Mutational analysis of a minibinder against an ASCH domain-containing protein

The target was an ASCH domain-containing protein from leotiomyceta.

Target sequence: MSEIDPASPHIVAFMAKASAELNIPLPPPMDVTAFGDNPALKDDLLDLLLQGKKTSTTTWPIPETLHWGVDDLSVILNGKDEPKAIIKTTSFERCKFRDVREEFALAEGEGNYQEWRDGHKRYFERSEDSKRFSEDVEVLCEWFEVVYPQITRE

Starting binder sequence: MIPLSPEEIERLKEEYRELAKRVNELYEKAKEKGKVSKDIEKIYRYMRRSFEYAGGDDPIYLQQALYYAKRILKILESVQ

The predicted pose of the binder on its target:
Amino acid sequence: MSEIDPASPHIVAFMAKASAELNIPLPPPMDVTAFGDNPALKDDLLDLLLQGKKTSTTTWPIPETLHWGVDDLSVILNGKDEPKAIIKTTSFERCKFRDVREEFALAEGEGNYQEWRDGHKRYFERSEDSKRFSEDVEVLCEWFEVVYPQITRE
Amino acid sequence: MIPLSPEEIERLKEEYRELAKRVNELYEKAKEKGKVSKDIEKIYRYMRRSFEYAGGDDPIYLQQALYYAKRILKILESVQ
């Protein structure tokens, strides 16, 4: 049971506000989610997104099927579960964690390649999941762009 | 967002009913075969909840319900 999904009135209102401010039609989102597993991390990763520093994300475990794909929109929540951004997926790649490319890792905006590796290892290892993480697990590498709000580069 | 006439709203509702009938038929077949994943359940719920919130005439929710109906139909056809 999803607590927040695209049919929730405040998500529909957020999409309408974004569409009006951008002056373009937006399709409904295919996902409503946050980056990270606790409120502080969600806020920190959202801040990277809004600064234009985060344009990728790594997911593990990979769902059996994906309900979203290239060109689909996702709403990104902050640590208080409030909608704050809309992203559009531009590509996917599956690879072993050990094989994630430095360019992709740096695009998450979380520091250098080693910091990314160490941080994601800790993140995946603390996840409640039926599978154990290792360097050999397959991860989903997703690239995206921020649709809303419009990003002003520094 | 464009205001729709009552006739346009009825057309959307009729389109939804036709799509939803087919979606429901395929969903039940997939369920009987154990092929309804969590992701399928999500899109199916998005479709149904969007139509419920439409109250029969809200064009934003009607268009959203149609969007998800089309997406889940393609997914369900692929798992038959």

All structures and effects on binding came from computational prediction, not laboratory measurement.

In Tyr61→Phe/Tyr68→Trp, both replaced tyrosines had hydrogen-bonded to the target backbone, at Ala7 and Pro29 respectively. In silico, the mutations lowered affinity relative to the starting design, which remained the incumbent. Both new rings still packed against the target, but those bonds were lost, as was one from binder Gln64 to target Pro6, possibly explaining the decline.

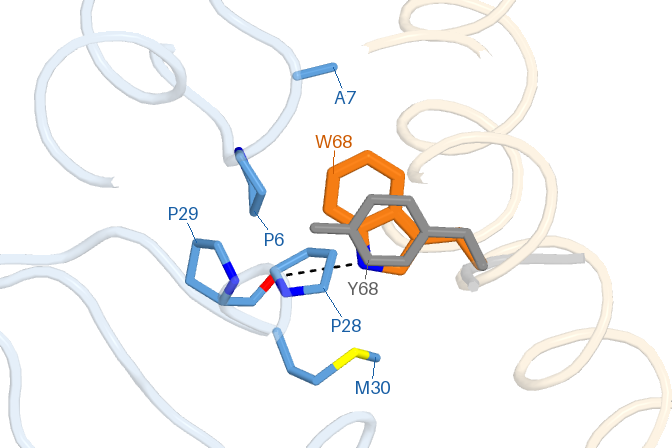
Tyr68→Trp (old side chain gray, new orange) with target Pro6, Ala7, Pro28, Pro29 and Met30 (blue). Only one of the repeated predictions is pictured each time, with dashes for its possible hydrogen bonds; a bond that most other predictions lack is treated as absent in the text.

Tyr53→Lys/Arg71→Pro replaced a ring lying against target Ala7 and Pro9 and an arginine that touched target Met30 and paired with Asp72. When modeled, the complex was greatly destabilized. No reliable binding geometry emerged. Proline probably disturbed the binder's third helix besides removing the charge, although Lys53 may have contributed.

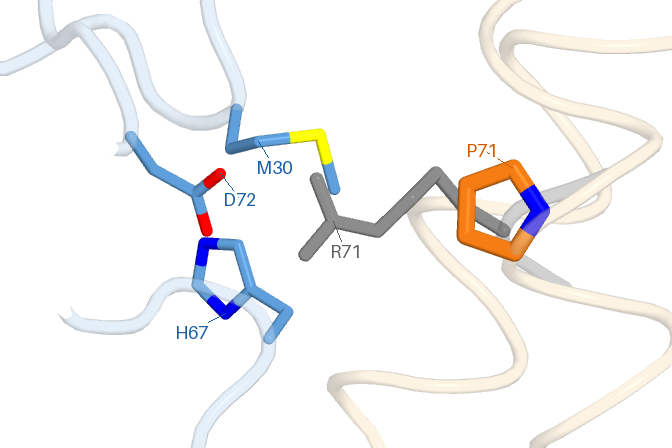
Arg71→Pro, overlaid on the incumbent's pose, with target Met30, His67 and Asp72.

Before Asp39→Gln/Tyr67→Met, the aspartate had contacted target Thr65 and Leu66 and hydrogen-bonded to His67, while the tyrosine covered target Pro27 and Pro28. With these mutations, predicted binding was weaker than the incumbent's. Gln39 touched target Pro63 and His67 without the hydrogen bond, and Met67 reached only Pro28. Either loss could have been responsible.

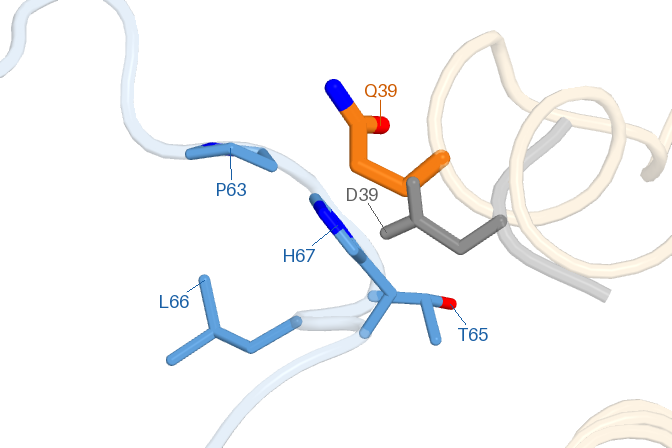
Asp39→Gln with target Pro63, Thr65, Leu66 and His67.

Tyr46→Val/Arg71→Met altered a second-helix ring resting on target Asp5 and Pro6, along with the partner of target Asp72. Relative to the incumbent, the computed interaction was much weaker. The binder could not be placed with confidence, perhaps because valine lacks the ring's reach and methionine cannot form a salt bridge.

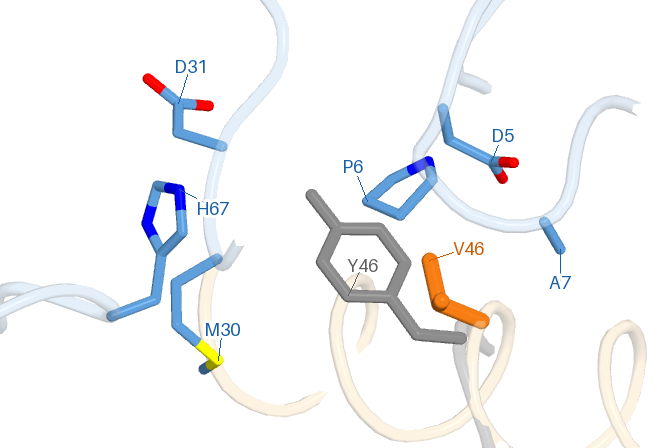
Tyr46→Val, overlaid on the incumbent's pose, with target Asp5, Pro6, Met30 and His67.

In Ser50→Asn/Gln64→Asn, the serine had grazed target Ala7, and the glutamine had touched target Pro28 and hydrogen-bonded to the Pro6 backbone. In silico, affinity fell. Asn50 settled against target Ala7, while Asn64 kept only the Pro28 contact, probably being too short for the hydrogen bond.

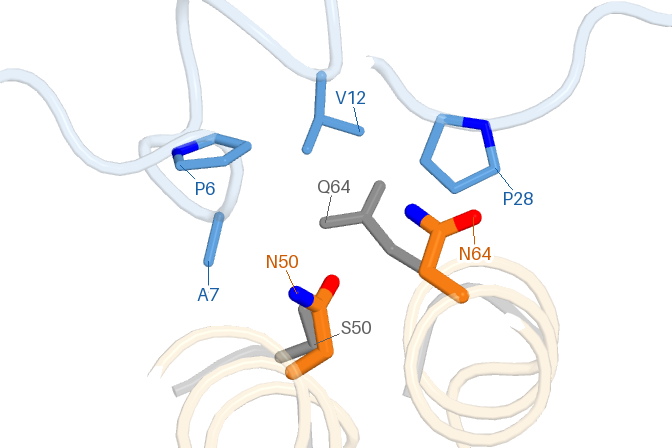
Ser50→Asn/Gln64→Asn with target Pro6, Ala7, Val12 and Pro28.

Asp39→Gly/Tyr46→Trp changed the aspartate bonded to target His67 and the ring on target Asp5 and Pro6. When modeled, the complex was stabilized, and this mutant became the incumbent. Gly39 made little contact, whereas Trp46 kept the tyrosine's partners and added target Met30 and His67. The larger ring plausibly bridged these loops, although neither mutation was tested alone.

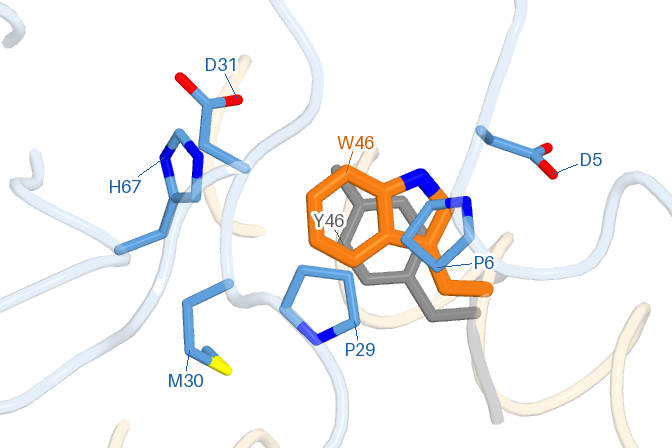
Tyr46→Trp with target Asp5, Pro6, Met30 and His67.

Ile40→Ser/Ser50→Val replaced second-helix residues that had only brushed target Thr65 and Ala7, respectively. With both in place, predicted binding was far weaker than the incumbent's. Ser40 made no lasting contact. Val50 packed against target Ala7, while binder Tyr61 lost target Ala7 and binder Tyr68 lost target Pro6. The branched valine may have crowded this site, though the contacts hardly explained so large an effect.

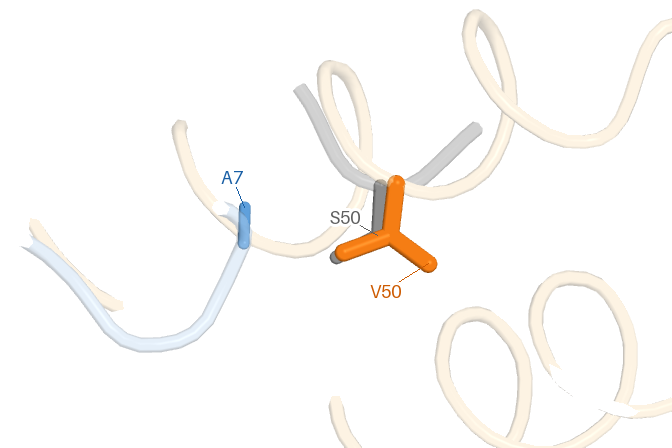
Ser50→Val with target Ala7.

In Trp46→Met/Tyr53→Trp, the tryptophan had spanned target Asp5, Pro6, Met30 and His67, and the tyrosine had touched target Pro9. Relative to the incumbent, the modeled interaction was weaker. Trp53 retained target Pro9, but Met46 kept only Pro6 and Met30, and binder Arg49 lost its salt bridge to target Asp5. A flexible chain seemed a poor substitute for the broad ring.

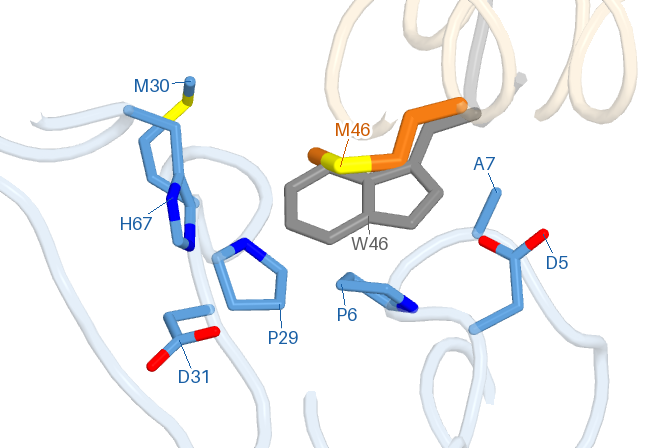
Trp46→Met with target Asp5, Pro6, Met30 and His67.

Ser50→His/Gln64→Asn changed the serine near target Ala7 and the glutamine bonded to target Pro6. In silico, affinity was essentially unaltered, and the incumbent stayed. Asn64 again lacked the bond to the Pro6 backbone, but His50 formed one and packed against target Pro6 and Ala7, which may have compensated. Binder Tyr61 parted from target Ala7.

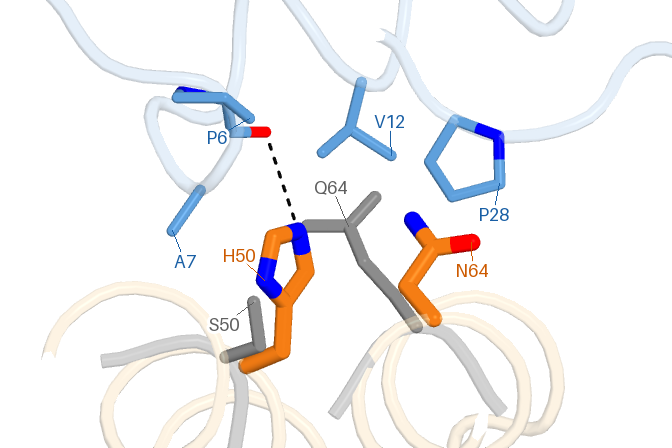
Ser50→His/Gln64→Asn with target Pro6, Ala7, Val12 and Pro28.

Tyr67→Arg/Arg71→Gln replaced the third-helix ring on target Pro27 and Pro28 and the arginine at target Met30 and Asp72. When modeled, the complex was strongly destabilized. The binder shifted: Arg67 took over target Met30 and Asp72, Gln71 bonded to the target Leu66 backbone, and binder Ile43 and Trp46 lost target Met30. Relocating the charge may have pulled the binder out of register.

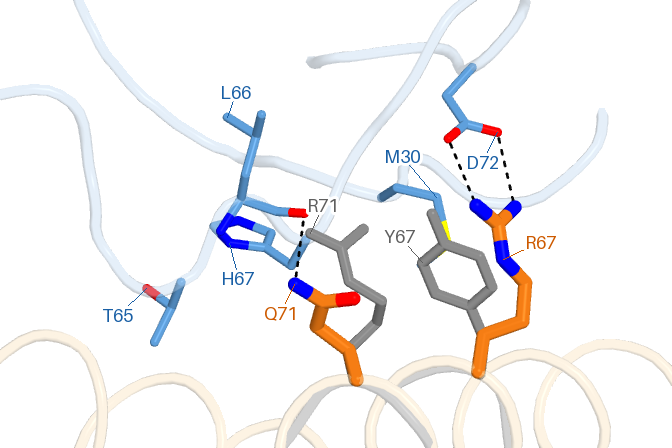
Tyr67→Arg/Arg71→Gln, with the incumbent overlaid on the new pose, beside target Met30, Leu66, His67 and Asp72.

In Arg49→Ser/Ser50→Ala, the arginine had formed a salt bridge with target Asp5, and the serine had skimmed target Ala7. Predicted binding was about the same as for the incumbent, which was kept. Ser49 hydrogen-bonded to target Asp5, perhaps offsetting the lost charge pair, and Ala50 stayed peripheral. Binder Trp46 lost target Asp5 and His67, while binder Tyr53 and Gln64 gained target Ala7.

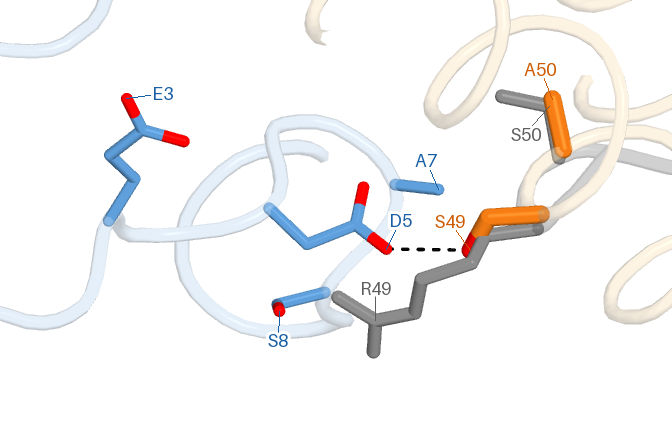
Arg49→Ser/Ser50→Ala with target Glu3, Asp5, Ala7 and Ser8.

Ser37→Thr/Ile43→Val altered a loop serine hydrogen-bonded to target Thr65 and a second-helix isoleucine against target Met30 and His67. The mutations made the computed interaction stronger, and both were carried forward. Thr37 kept the bond and added packing against target Glu64 and Thr65, while Val43 retained only His67. Binder Lys42 also paired with target Glu3. Threonine's extra methyl group may have helped, but its effect was not isolated.

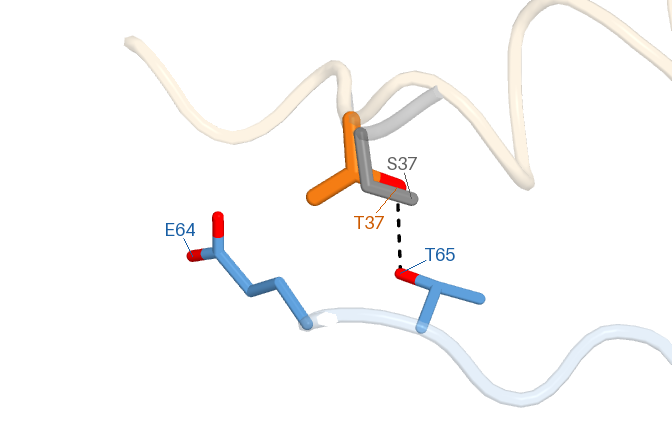
Ser37→Thr with target Glu64 and Thr65.

Trp46→Ile/Gln64→Trp replaced the ring spanning target Asp5, Pro6, Met30 and His67 and the glutamine at target Pro6 and Pro28. In silico, affinity dropped below the incumbent's. Trp64 spread over target Ala7, Val12, Met15, Pro28 and Pro29, but Ile46 held only Pro6, and binder Tyr61 and Tyr68 lost contacts. These losses apparently outweighed the new packing.

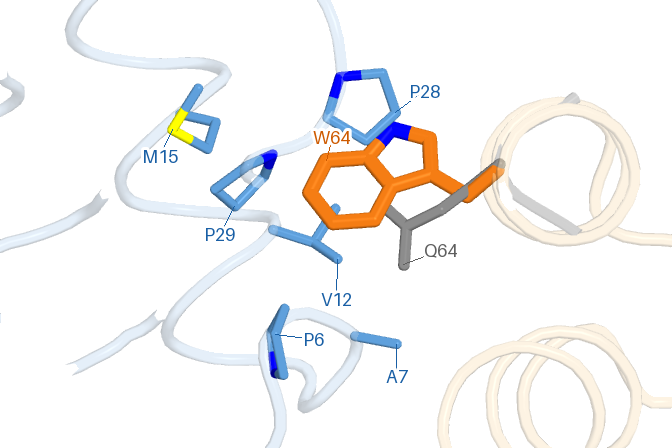
Gln64→Trp with target Ala7, Val12, Met15, Pro28 and Pro29.

In Ile2→Leu/Tyr61→Leu, the isoleucine had made no lasting contact, whereas the tyrosine had engaged target Ala7 and Val12. When modeled, the complex was essentially unaffected, and the incumbent stood. Leu2 remained uninvolved and Leu61 merely grazed the same target residues, suggesting that the ring and its hydrogen bond were dispensable here.

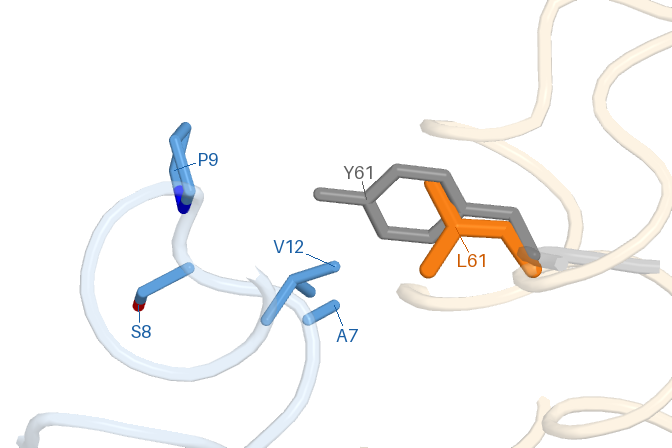
Tyr61→Leu with target Ala7, Ser8, Pro9 and Val12.

Glu32→Lys/Ile60→Met changed a first-helix residue outside the interface and a third-helix residue just reaching target Val12. With both in place, predicted binding roughly matched the incumbent's, and neither was kept. Lys32 found no partner, Met60 packed against target Val12, and binder Lys42 lost target Glu3. Extra contact at this edge seemed to add little.

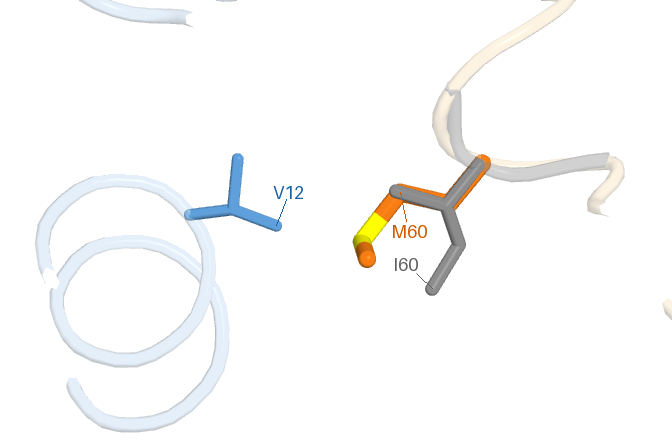
Ile60→Met with target Val12.

Tyr53→Phe/Ile60→Tyr replaced the ring on target Ala7 and Pro9 and the isoleucine near target Val12. The computed interaction was neither stronger nor weaker, leaving the incumbent in place. Phe53 kept only target Pro9, and Tyr60 leaned on Val12, so small gains and losses may have canceled.

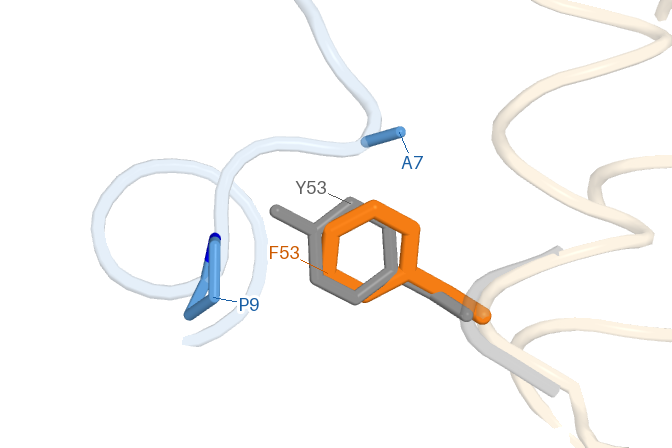
Tyr53→Phe with target Ala7 and Pro9.

In Ile60→Val/Tyr67→Phe, the isoleucine had bordered target Val12, and the tyrosine had covered target Pro27 and Pro28. In silico, affinity was about unchanged, and the incumbent remained. Val60 stayed marginal, while Phe67 kept both prolines and added target Met30, implying that the ring mattered more than its hydroxyl.

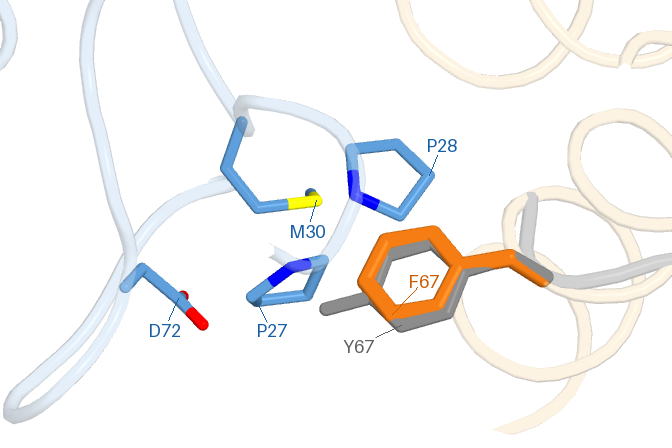
Tyr67→Phe with target Pro27, Pro28, Met30 and Asp72.

Gln64→Trp/Ile75→Leu altered the glutamine bonded to target Pro6 and a third-helix isoleucine against target His67. When modeled, the complex was about as stable as before, and the mutant was not adopted. Leu75 kept its partner, and Trp64 traded the hydrogen bond for packing against target Pro6, Val12, Met15, Pro28 and Pro29. This tolerance pointed to Ile46 as the likelier liability in Trp46→Ile/Gln64→Trp.

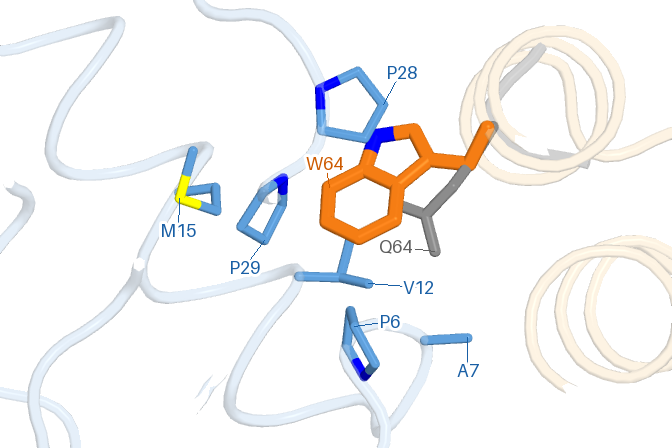
Gln64→Trp with target Pro6, Val12, Met15, Pro28 and Pro29.

The best design carried Ser37→Thr/Asp39→Gly/Ile43→Val/Tyr46→Trp and was predicted to bind far better than the starting design.

Final binder sequence: MIPLSPEEIERLKEEYRELAKRVNELYEKAKEKGKVTKGIEKVYRWMRRSFEYAGGDDPIYLQQALYYAKRILKILESVQ

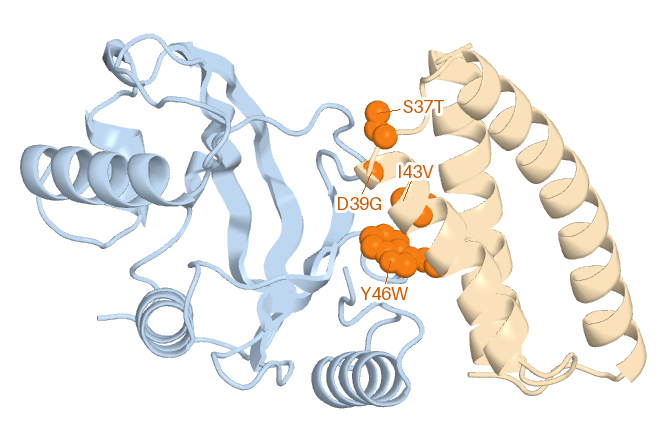
The final complex, with the target pale blue, the binder pale orange and the mutated side chains as orange spheres.

Overall, the predictions favored aromatic rings laid across the target's proline-bearing loops, flanked by basic residues, although paired mutations made each assignment an inference. The interface appeared to rest on binder Trp46 bridging target Pro6, Met30 and His67, an aromatic residue 67 over target Pro27 and Pro28, binder Tyr68 bonded to the target Pro29 backbone, and binder Arg71 paired with target Asp72. Binder Thr37, Gly39 and Val43 suited the target loop from Glu64 to His67, while binder Lys42, Arg45 and Arg49 met target Glu3, Asp31 and Asp5. Binder position 64 accepted either a hydrogen-bonding glutamine or a broadly packing tryptophan, and positions 49, 53, 60, 61 and 75 tolerated some change. The predictions disfavored mutants that put a nonaromatic residue at binder position 46 or 67, replaced Arg71, removed the hydroxyls at 61 and 68 together, or combined Ser40 with Val50 or Asn50 with Asn64.